Reading the interface between a nanobody and a YgiT-type zinc finger

A phenylalanine on a target loop lies at the centre of this site, offering both an aromatic ring for packing and a backbone for hydrogen bonding. It belongs to a bacterial YgiT-type zinc finger domain-containing protein, and the binder is a nanobody. All structures here, and all verdicts on whether a mutation helps, harms or preserves binding, come from computation rather than measurement.

Target sequence: MDHCAVCGGELEKKRVTYTKEEGGHLVAIGGVPAEVCRTCGEEYFAPEVVDELHRIIEARAWTETLEVPYARLRASAG

Starting nanobody: QVQLVESGGGLVQVGGSLRLSCVVSGSVNFVFNLGWYRQAPGKRREMVADIDIVSSTNYAGSVKGRFTISRDNAKKTSYLQMNNVKPEDTGVYYCRLKSKGGYWGQGTQVTVSS

Predicted starting complex, target first:
């Protein structure tokens, strides 16, 4: 039985959205098989899943865009 | 739980090369966000290189072009290839599993001599 690498908790198989910021762009890939720790929420991905994520990102194989709320935190003088 | 075991440290001459390994031990079939850090005596531990699960890499400016981080998922191992080493590269090198809580290995000593 696989356990969370961080806290030792039980893992649950789920589909998640993988997100990554690359070069000032936000990338999201939905429906990604993962094991998620029920205790701490850490997400883990098998090598074959990672290979597919890498292929999608490298090929820029986007199928759609999503509208997301976005804001910048204003820098203050101090 | 997993453990991180670093190896490959030792004495290397200035301008030489050395390859560090970090094995993620345990019966797990996952890909991890991993990093290499180093600490010289009396100094803070600093990032050297990291690699995310989709193999995107980042390097500290002081090692860029000289060091290369890589990963072999079948062997559950990360590598840090150190080329053209300099005296300032001397220190204890730590592998880190980059997670919400973080996991550190015990470190491996690299000493650069002239």
């Amino acid at each position: 039985m696989d356990h969370c690498a961080v806290c030792g908790g039980e893992l649950e198989k789920k589909r998640v959205t993988y997100t990554k910021e690359e070069g000032g762009h936000l990338v999201a890939i939905g429906g990604v098989p993962a094991e998620v720790c029920r205790t701490c929420g850490e997400e883990y991905f098998a090598p074959e899943v990672v290979d597919e994520l890498h292929r999608i990102i490298e090929a820029r194989a986007w199928t759609e865009t999503l509208e997301v709320p976005y804001a910048r935190l204003r820098a203050s003088a101090g | 739980q997993v453990q991180l075991v670093e190896s490959g440290g030792g004495l290397v001459q200035v301008g030489g090369s050395l390859r560090l390994s970090c094995v993620v031990s345990g019966s797990v079939n996952f890909v991890f966000n991993l990093g290499w850090y180093r600490q010289a005596p009396g100094k803070r531990r600093e990032m050297v290189a990291d690699i995310d699960i989709v193999s995107s890499t980042n390097y500290a400016g002081s090692v860029k072009g000289r060091f290369t981080i890589s990963r072999d998922n079948a062997k559950k191992t990360s590598y840090l290839q150190m080329n053209n080493v300099k005296p300032e590269d001397t220190g204890v090198y730590y592998c880190r599993l980059k997670s919400k809580g973080g996991y550190w290995g015990q470190g491996t000593q690299v000493t650069v001599s002239s």

Numbering is sequential along each chain, not by an antibody scheme. The nanobody's CDR1 lies against target Tyr44, Phe45 and Pro47. CDR2 meets target Tyr18 and the helix bearing Val50, Leu53 and His54, while CDR3 reaches target Ala5, Val6 and Glu42. Each step mutates the baseline, meaning the best nanobody so far, and is compared with it.

Step 1. What does Ile53Phe do, given that this CDR2 isoleucine packs against target Tyr18, Phe45 and Val50?

Result: It is predicted to impair binding severely, and the baseline stays. No reliable bound structure emerges, so contacts cannot explain why the ring fares poorly in this background.

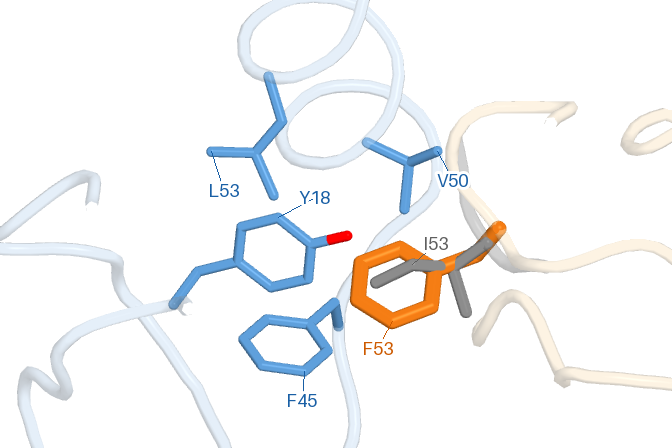
Ile53Phe near target Tyr18, Phe45 and Val50, with the old side chain gray, the new one orange and target residues blue. Each close-up shows one of several predicted models, with close polar atoms joined by dashes; the text counts only contacts that most of the models share.

Step 2. How does Val28Glu + Asn29Lys + Phe32Leu + Ser99Asn fare? In CDR1, Val28 has no steady contact, Asn29 rests on target Pro47, and Phe32 on target Ala5 and Tyr44. Ser99 in CDR3 grazes target Val6 and Glu42.

Result: The set is predicted to impair binding and is dropped. The placement becomes uncertain. Losing the ring beside target Tyr44 may matter, but no mutation is isolated.

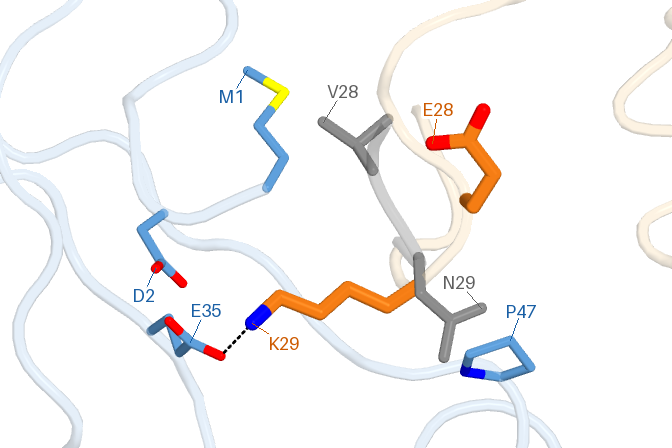
Asn29Lys and Val28Glu near target Asp2, Glu35 and Pro47.

Step 3. What follows from Val31Leu + Ile53Met? Val31 in CDR1 forms a backbone-to-backbone hydrogen bond with target Phe45 and packs against Pro47 and Val50. Ile53 shares the contacts with Phe45 and Val50.

Result: Binding is predicted to be greatly impaired, so neither is kept. The model finds no convincing arrangement; two longer side chains may fit this shared patch badly.

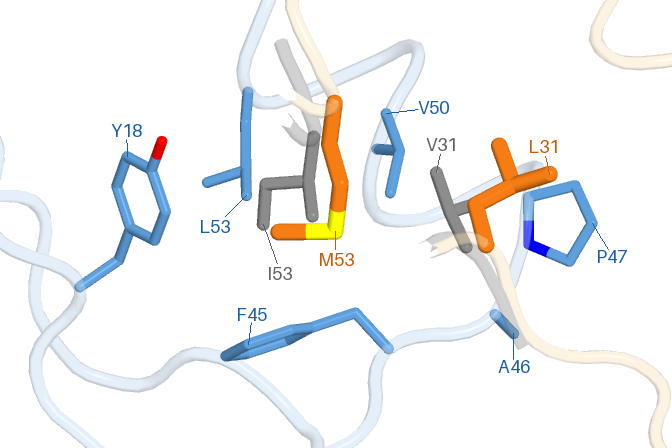
Val31Leu and Ile53Met near target Tyr18, Phe45, Pro47 and Val50.

Step 4. What about Val31Ala + Lys100Gln? Val31 sits against target Phe45, Pro47 and Val50. Lys100 in CDR3 hydrogen-bonds to the backbone of target Cys40 and, through its own backbone, to Glu42.

Result: This pair is predicted to impair binding heavily and is discarded. No dependable complex is obtained. Alanine may leave the valine's space underfilled, though the glutamine could contribute.

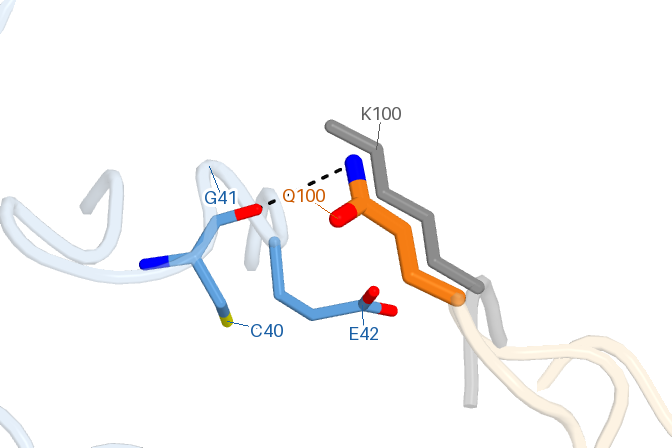
Lys100Gln near target Cys40, Gly41 and Glu42.

Step 5. How does Phe32Tyr + Val54Leu + Leu97Ile + Gly102Ala compare? Phe32 touches target Ala5 and Tyr44. Val54 in CDR2 touches target Tyr18, Lys20, Leu53, His54 and Ile57. In CDR3, Leu97 brushes target Ala5, and Gly102 has no steady partner.

Result: Together they are predicted to improve binding, and all enter the baseline. Tyr32 keeps the old ring's partners, and Leu54 keeps all but target Ile57. Ile97 grazes target Ala5 and Val6, Ala102 grazes Val6, and the binder's Ser99 now packs on target Glu42. These conservative mutations may refine the fit, but none can be credited alone.

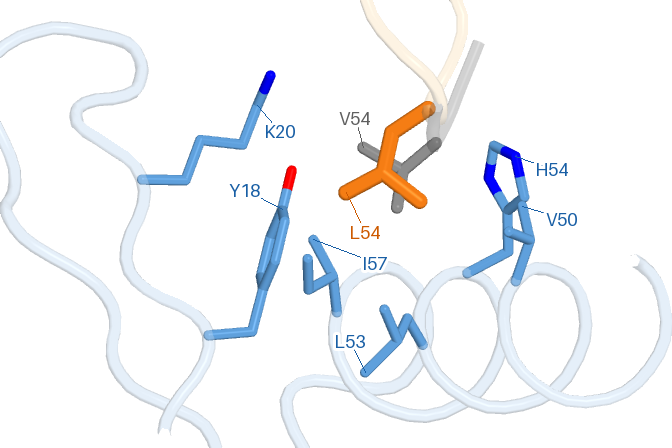
Val54Leu near target Tyr18, Lys20, Leu53, His54 and Ile57.

Step 6. What does Val28Pro do at a CDR1 position with no steady target contact?

Result: The proline is predicted to improve binding and joins the baseline. It packs against target Asp2. Because proline restricts the backbone, it may also steady the loop that runs across the centre of the site.

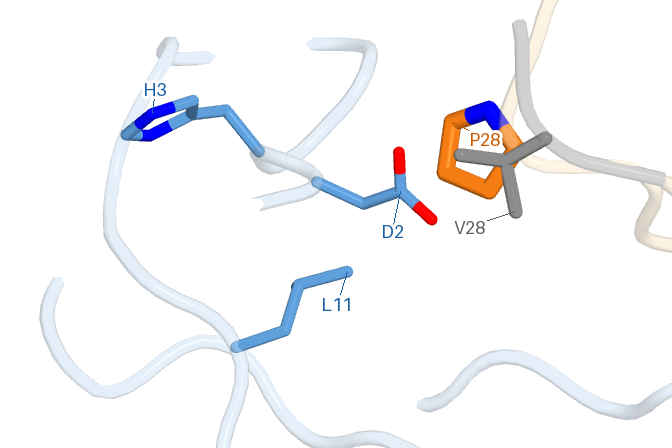
Val28Pro near target Asp2, His3 and Leu11.

Step 7. What happens with Ile53Phe + Lys100Ser? Ile53 touches target Tyr18, Phe45 and Val50, and Lys100 now hydrogen-bonds to target Gly41 and Glu42.

Result: Binding is predicted to improve, and both are carried forward. Phe53 lies against the aromatic target residues Tyr18 and Phe45, while Ser100 hydrogen-bonds to the backbone of target Ala5. The binder's Ile97 and Tyr103 pack on Ala5, and its Ser99 on Val6. Its Val2 and Tyr32 leave Ala5, and its Asp52 loses a salt bridge to target Lys20. Since Ile53Phe fared badly in step 1, either its effect depends on the surrounding sequence or the serine outweighs its cost.

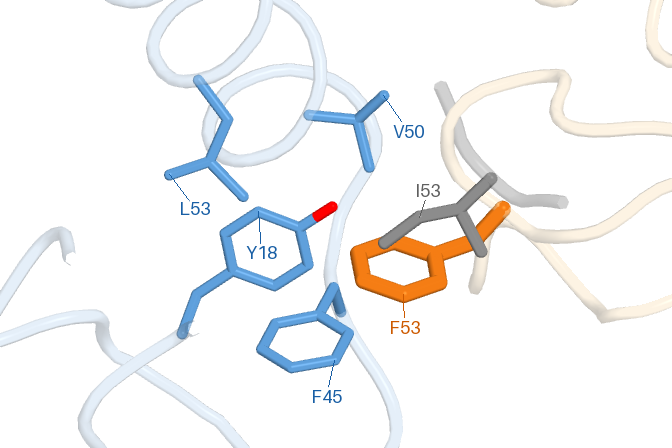
Ile53Phe near target Tyr18, Phe45, Val50 and Leu53.

Step 8. What is the effect of Tyr103Ser, which removes a CDR3 ring resting on target Ala5?

Result: Predicted binding is about unchanged, and the baseline stands. Ser103 has no steady contact. The binder's Ile97 and Ser100 let go of target Ala5, and its Asn29 of Pro47. However, its Val2 and Tyr32 return to Ala5 and its Leu54 reaches target Val50, which may compensate.

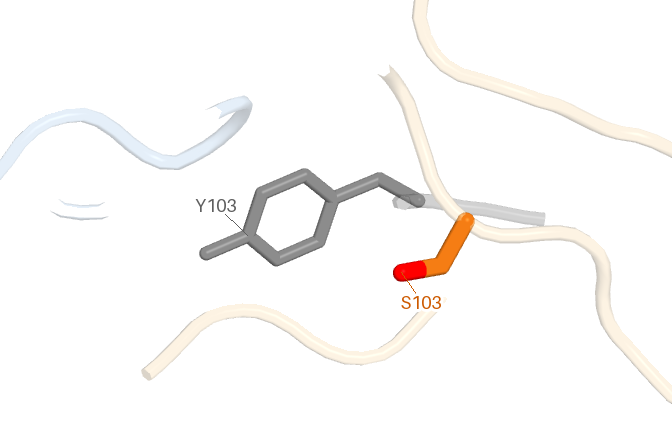
Tyr103Ser, with the old binder laid onto the new pose and no target residue close enough to draw.

Step 9. How does Tyr32His + Ile97Val fare, when Tyr32 packs on target Tyr44 and Ile97 on target Ala5?

Result: The pair is predicted to impair binding sharply and is set aside. The binder cannot be placed with confidence. Both side chains shrink, and histidine is more polar, so poorer packing at either position is plausible.

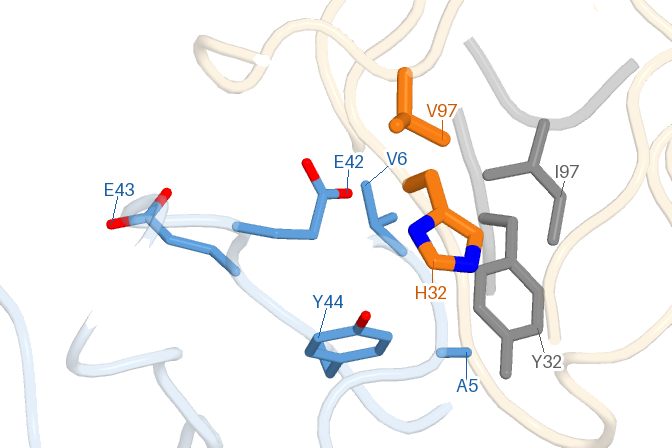
Tyr32His and Ile97Val near target Ala5, Val6 and Tyr44.

Step 10. What comes of Leu54Ile + Ser99Tyr? Leu54 touches target Tyr18, Leu53 and His54, and Ser99 touches target Val6.

Result: These are predicted to impair binding greatly, leaving the baseline in place. The binder shifts. Ile54 keeps its partners and adds a backbone hydrogen bond to target His54, but Tyr99 only skims target Glu42, and the binder's Ser100 and Tyr103 lose Ala5. The bulky tyrosine may dislodge CDR3.

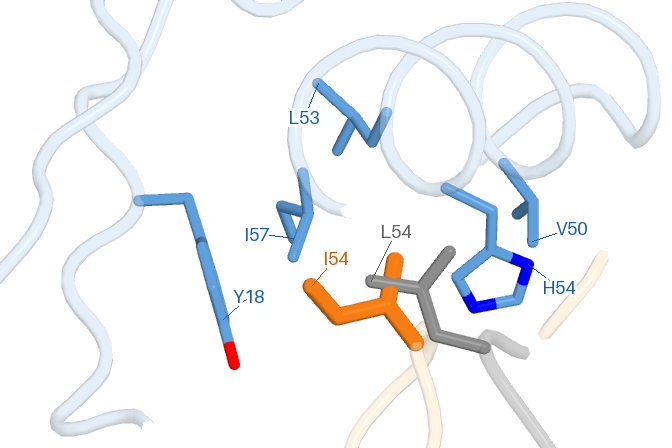
Leu54Ile near target Tyr18, Leu53 and His54.

Step 11. What does Ser55Gly do, where the CDR2 serine just brushes target His54?

Result: It is predicted to leave binding much the same and is not adopted. Glycine makes no steady contact, suggesting that the serine contributes little.

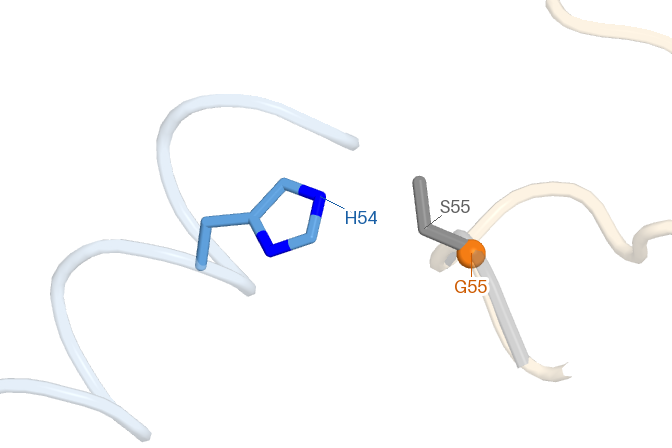
Ser55Gly near target His54.

Step 12. What about Val31Thr, at the residue that bonds to the backbone of target Phe45 and packs on Pro47 and Val50?

Result: This single mutation is predicted to impair binding severely, and valine stays. Thr31 only grazes target Phe45 and Val50, the backbone hydrogen bond disappears, and the binder's Ser99 loses target Val6. Threonine has nearly valine's shape but replaces a methyl with a hydroxyl, which probably suits this nonpolar patch poorly.

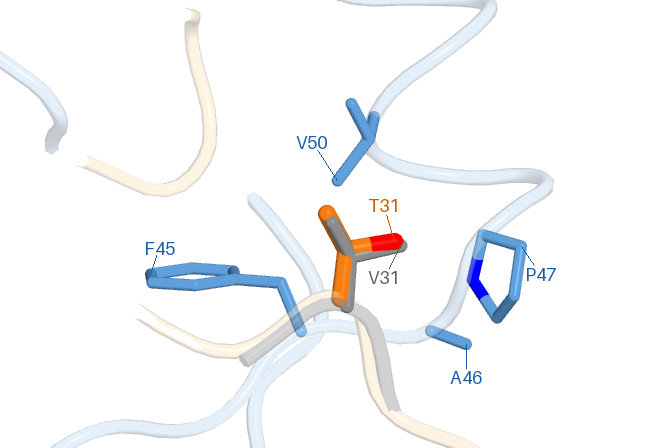
Val31Thr near target Phe45, Pro47 and Val50.

Step 13. How does Pro28Ser + Val31Ile + Ser55Ala + Ile97Gly compare? Pro28 touches target Asp2, and Val31 target Phe45, Pro47 and Val50. Ser55 brushes target His54, and Ile97 rests on target Ala5.

Result: Predicted binding is badly impaired, and the set is rejected. No trustworthy placement is found. Losing the proline, enlarging the valine and stripping the side chain from position 97 could each contribute.

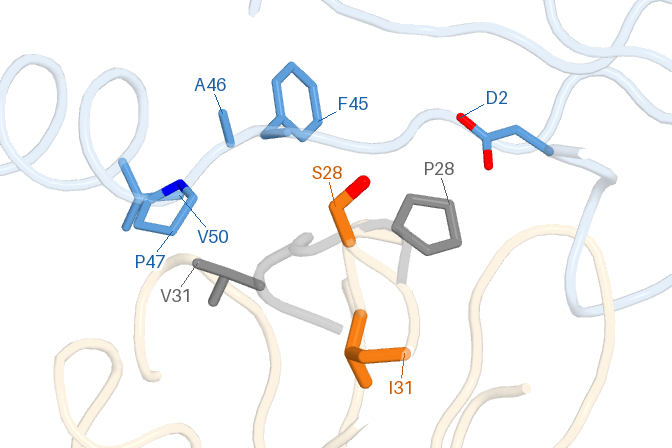
Val31Ile and Pro28Ser near target Asp2, Phe45, Pro47 and Val50, with the variant laid onto the earlier design's pose.

Step 14. What follows from Leu54Ile + Tyr103Trp? Leu54 lies against target Tyr18, Leu53 and His54, and Tyr103 against target Ala5.

Result: The pair is predicted to roughly preserve binding, and the baseline is retained. Ile54 keeps the same partners, Trp103 finds no steady one, and the binder's Ser100 loses its bond to target Ala5. Isoleucine seems tolerated, which points to Ser99Tyr as the likelier problem in step 10.

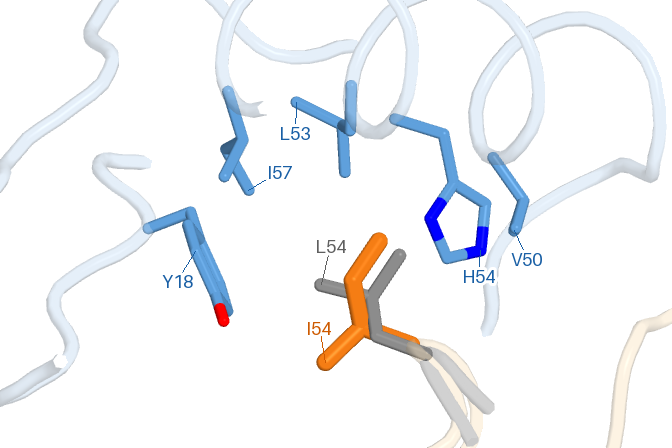
Leu54Ile near target Tyr18, Leu53, His54 and Ile57.

Step 15. What does Ser100Phe do, given the serine's hydrogen bond to the backbone of target Ala5?

Result: It is predicted to impair binding, so serine remains. Phe100 makes no steady contact. Steps 8 and 14 lose the same bond without evident cost, so the large nonpolar ring may itself be part of the trouble.

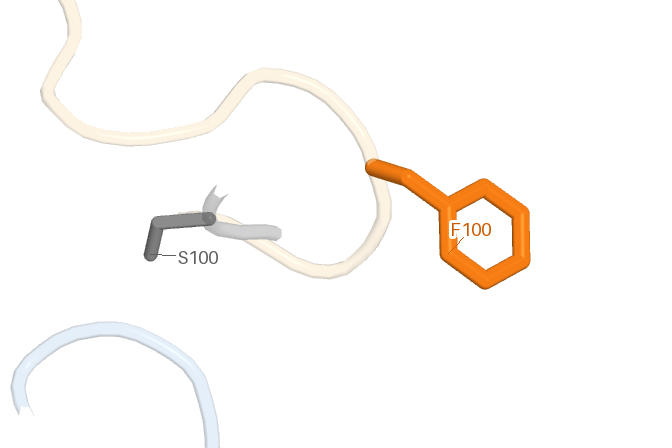
Ser100Phe, with the old binder laid onto the new pose and no target residue close enough to draw.

Step 16. What happens with Leu54Trp, where leucine packs on target Tyr18, Leu53 and His54?

Result: Tryptophan is predicted to impair binding strongly and is not kept. Yet it retains those partners, hydrogen-bonds to target Tyr18 and reaches Lys20 and Ile57. The binder's Phe53 also gains target Val50, while its Ser99 loses Val6. These contacts do not explain the result, though the large ring may strain the fit.

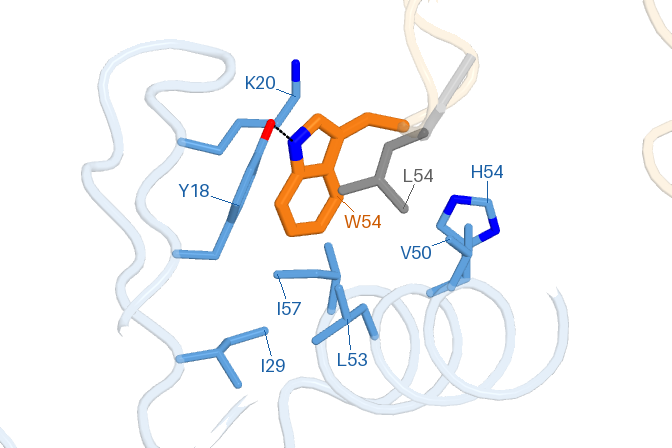
Leu54Trp near target Tyr18, Lys20, Leu53, His54 and Ile57.

The best design is the baseline from step 7, carrying Val28Pro + Phe32Tyr + Ile53Phe + Val54Leu + Leu97Ile + Lys100Ser + Gly102Ala. It is predicted to bind far better than the starting nanobody, and its interface is modelled with confidence.

Final nanobody: QVQLVESGGGLVQVGGSLRLSCVVSGSPNFVYNLGWYRQAPGKRREMVADIDFLSSTNYAGSVKGRFTISRDNAKKTSYLQMNNVKPEDTGVYYCRIKSSGAYWGQGTQVTVSS

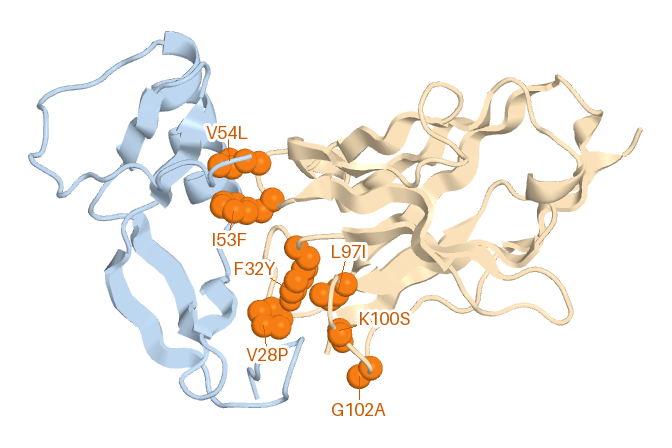
The final complex, with the target pale blue, the binder pale orange and side chains that differ from the start shown as orange spheres.

Against this target, the predictions favor a nonpolar core built around the binder's Val31, its backbone bonded to target Phe45 and its side chain against Pro47 and Val50. Every variant replacing it fares much worse, although only threonine is tried alone. Beside it, they favor proline at binder position 28 against target Asp2, and phenylalanine or tyrosine at 32 against target Tyr44. The binder's Phe30, never varied, packs on target Leu11, Glu35, Tyr44 and Phe45.

In CDR2, the predictions favor a medium aliphatic side chain at 54 against target Tyr18, Leu53 and His54. Phenylalanine at 53 meets target Tyr18 and Phe45, but is supported only alongside Ser100 and the earlier gains. In CDR3, they favor isoleucine at 97 and small polar residues at 99 and 100, near target Ala5 and Val6, while binder positions 55 and 103 appear tolerant. They argue against a polar side chain at 31, tryptophan at 54, phenylalanine at 100 and probably tyrosine at 99.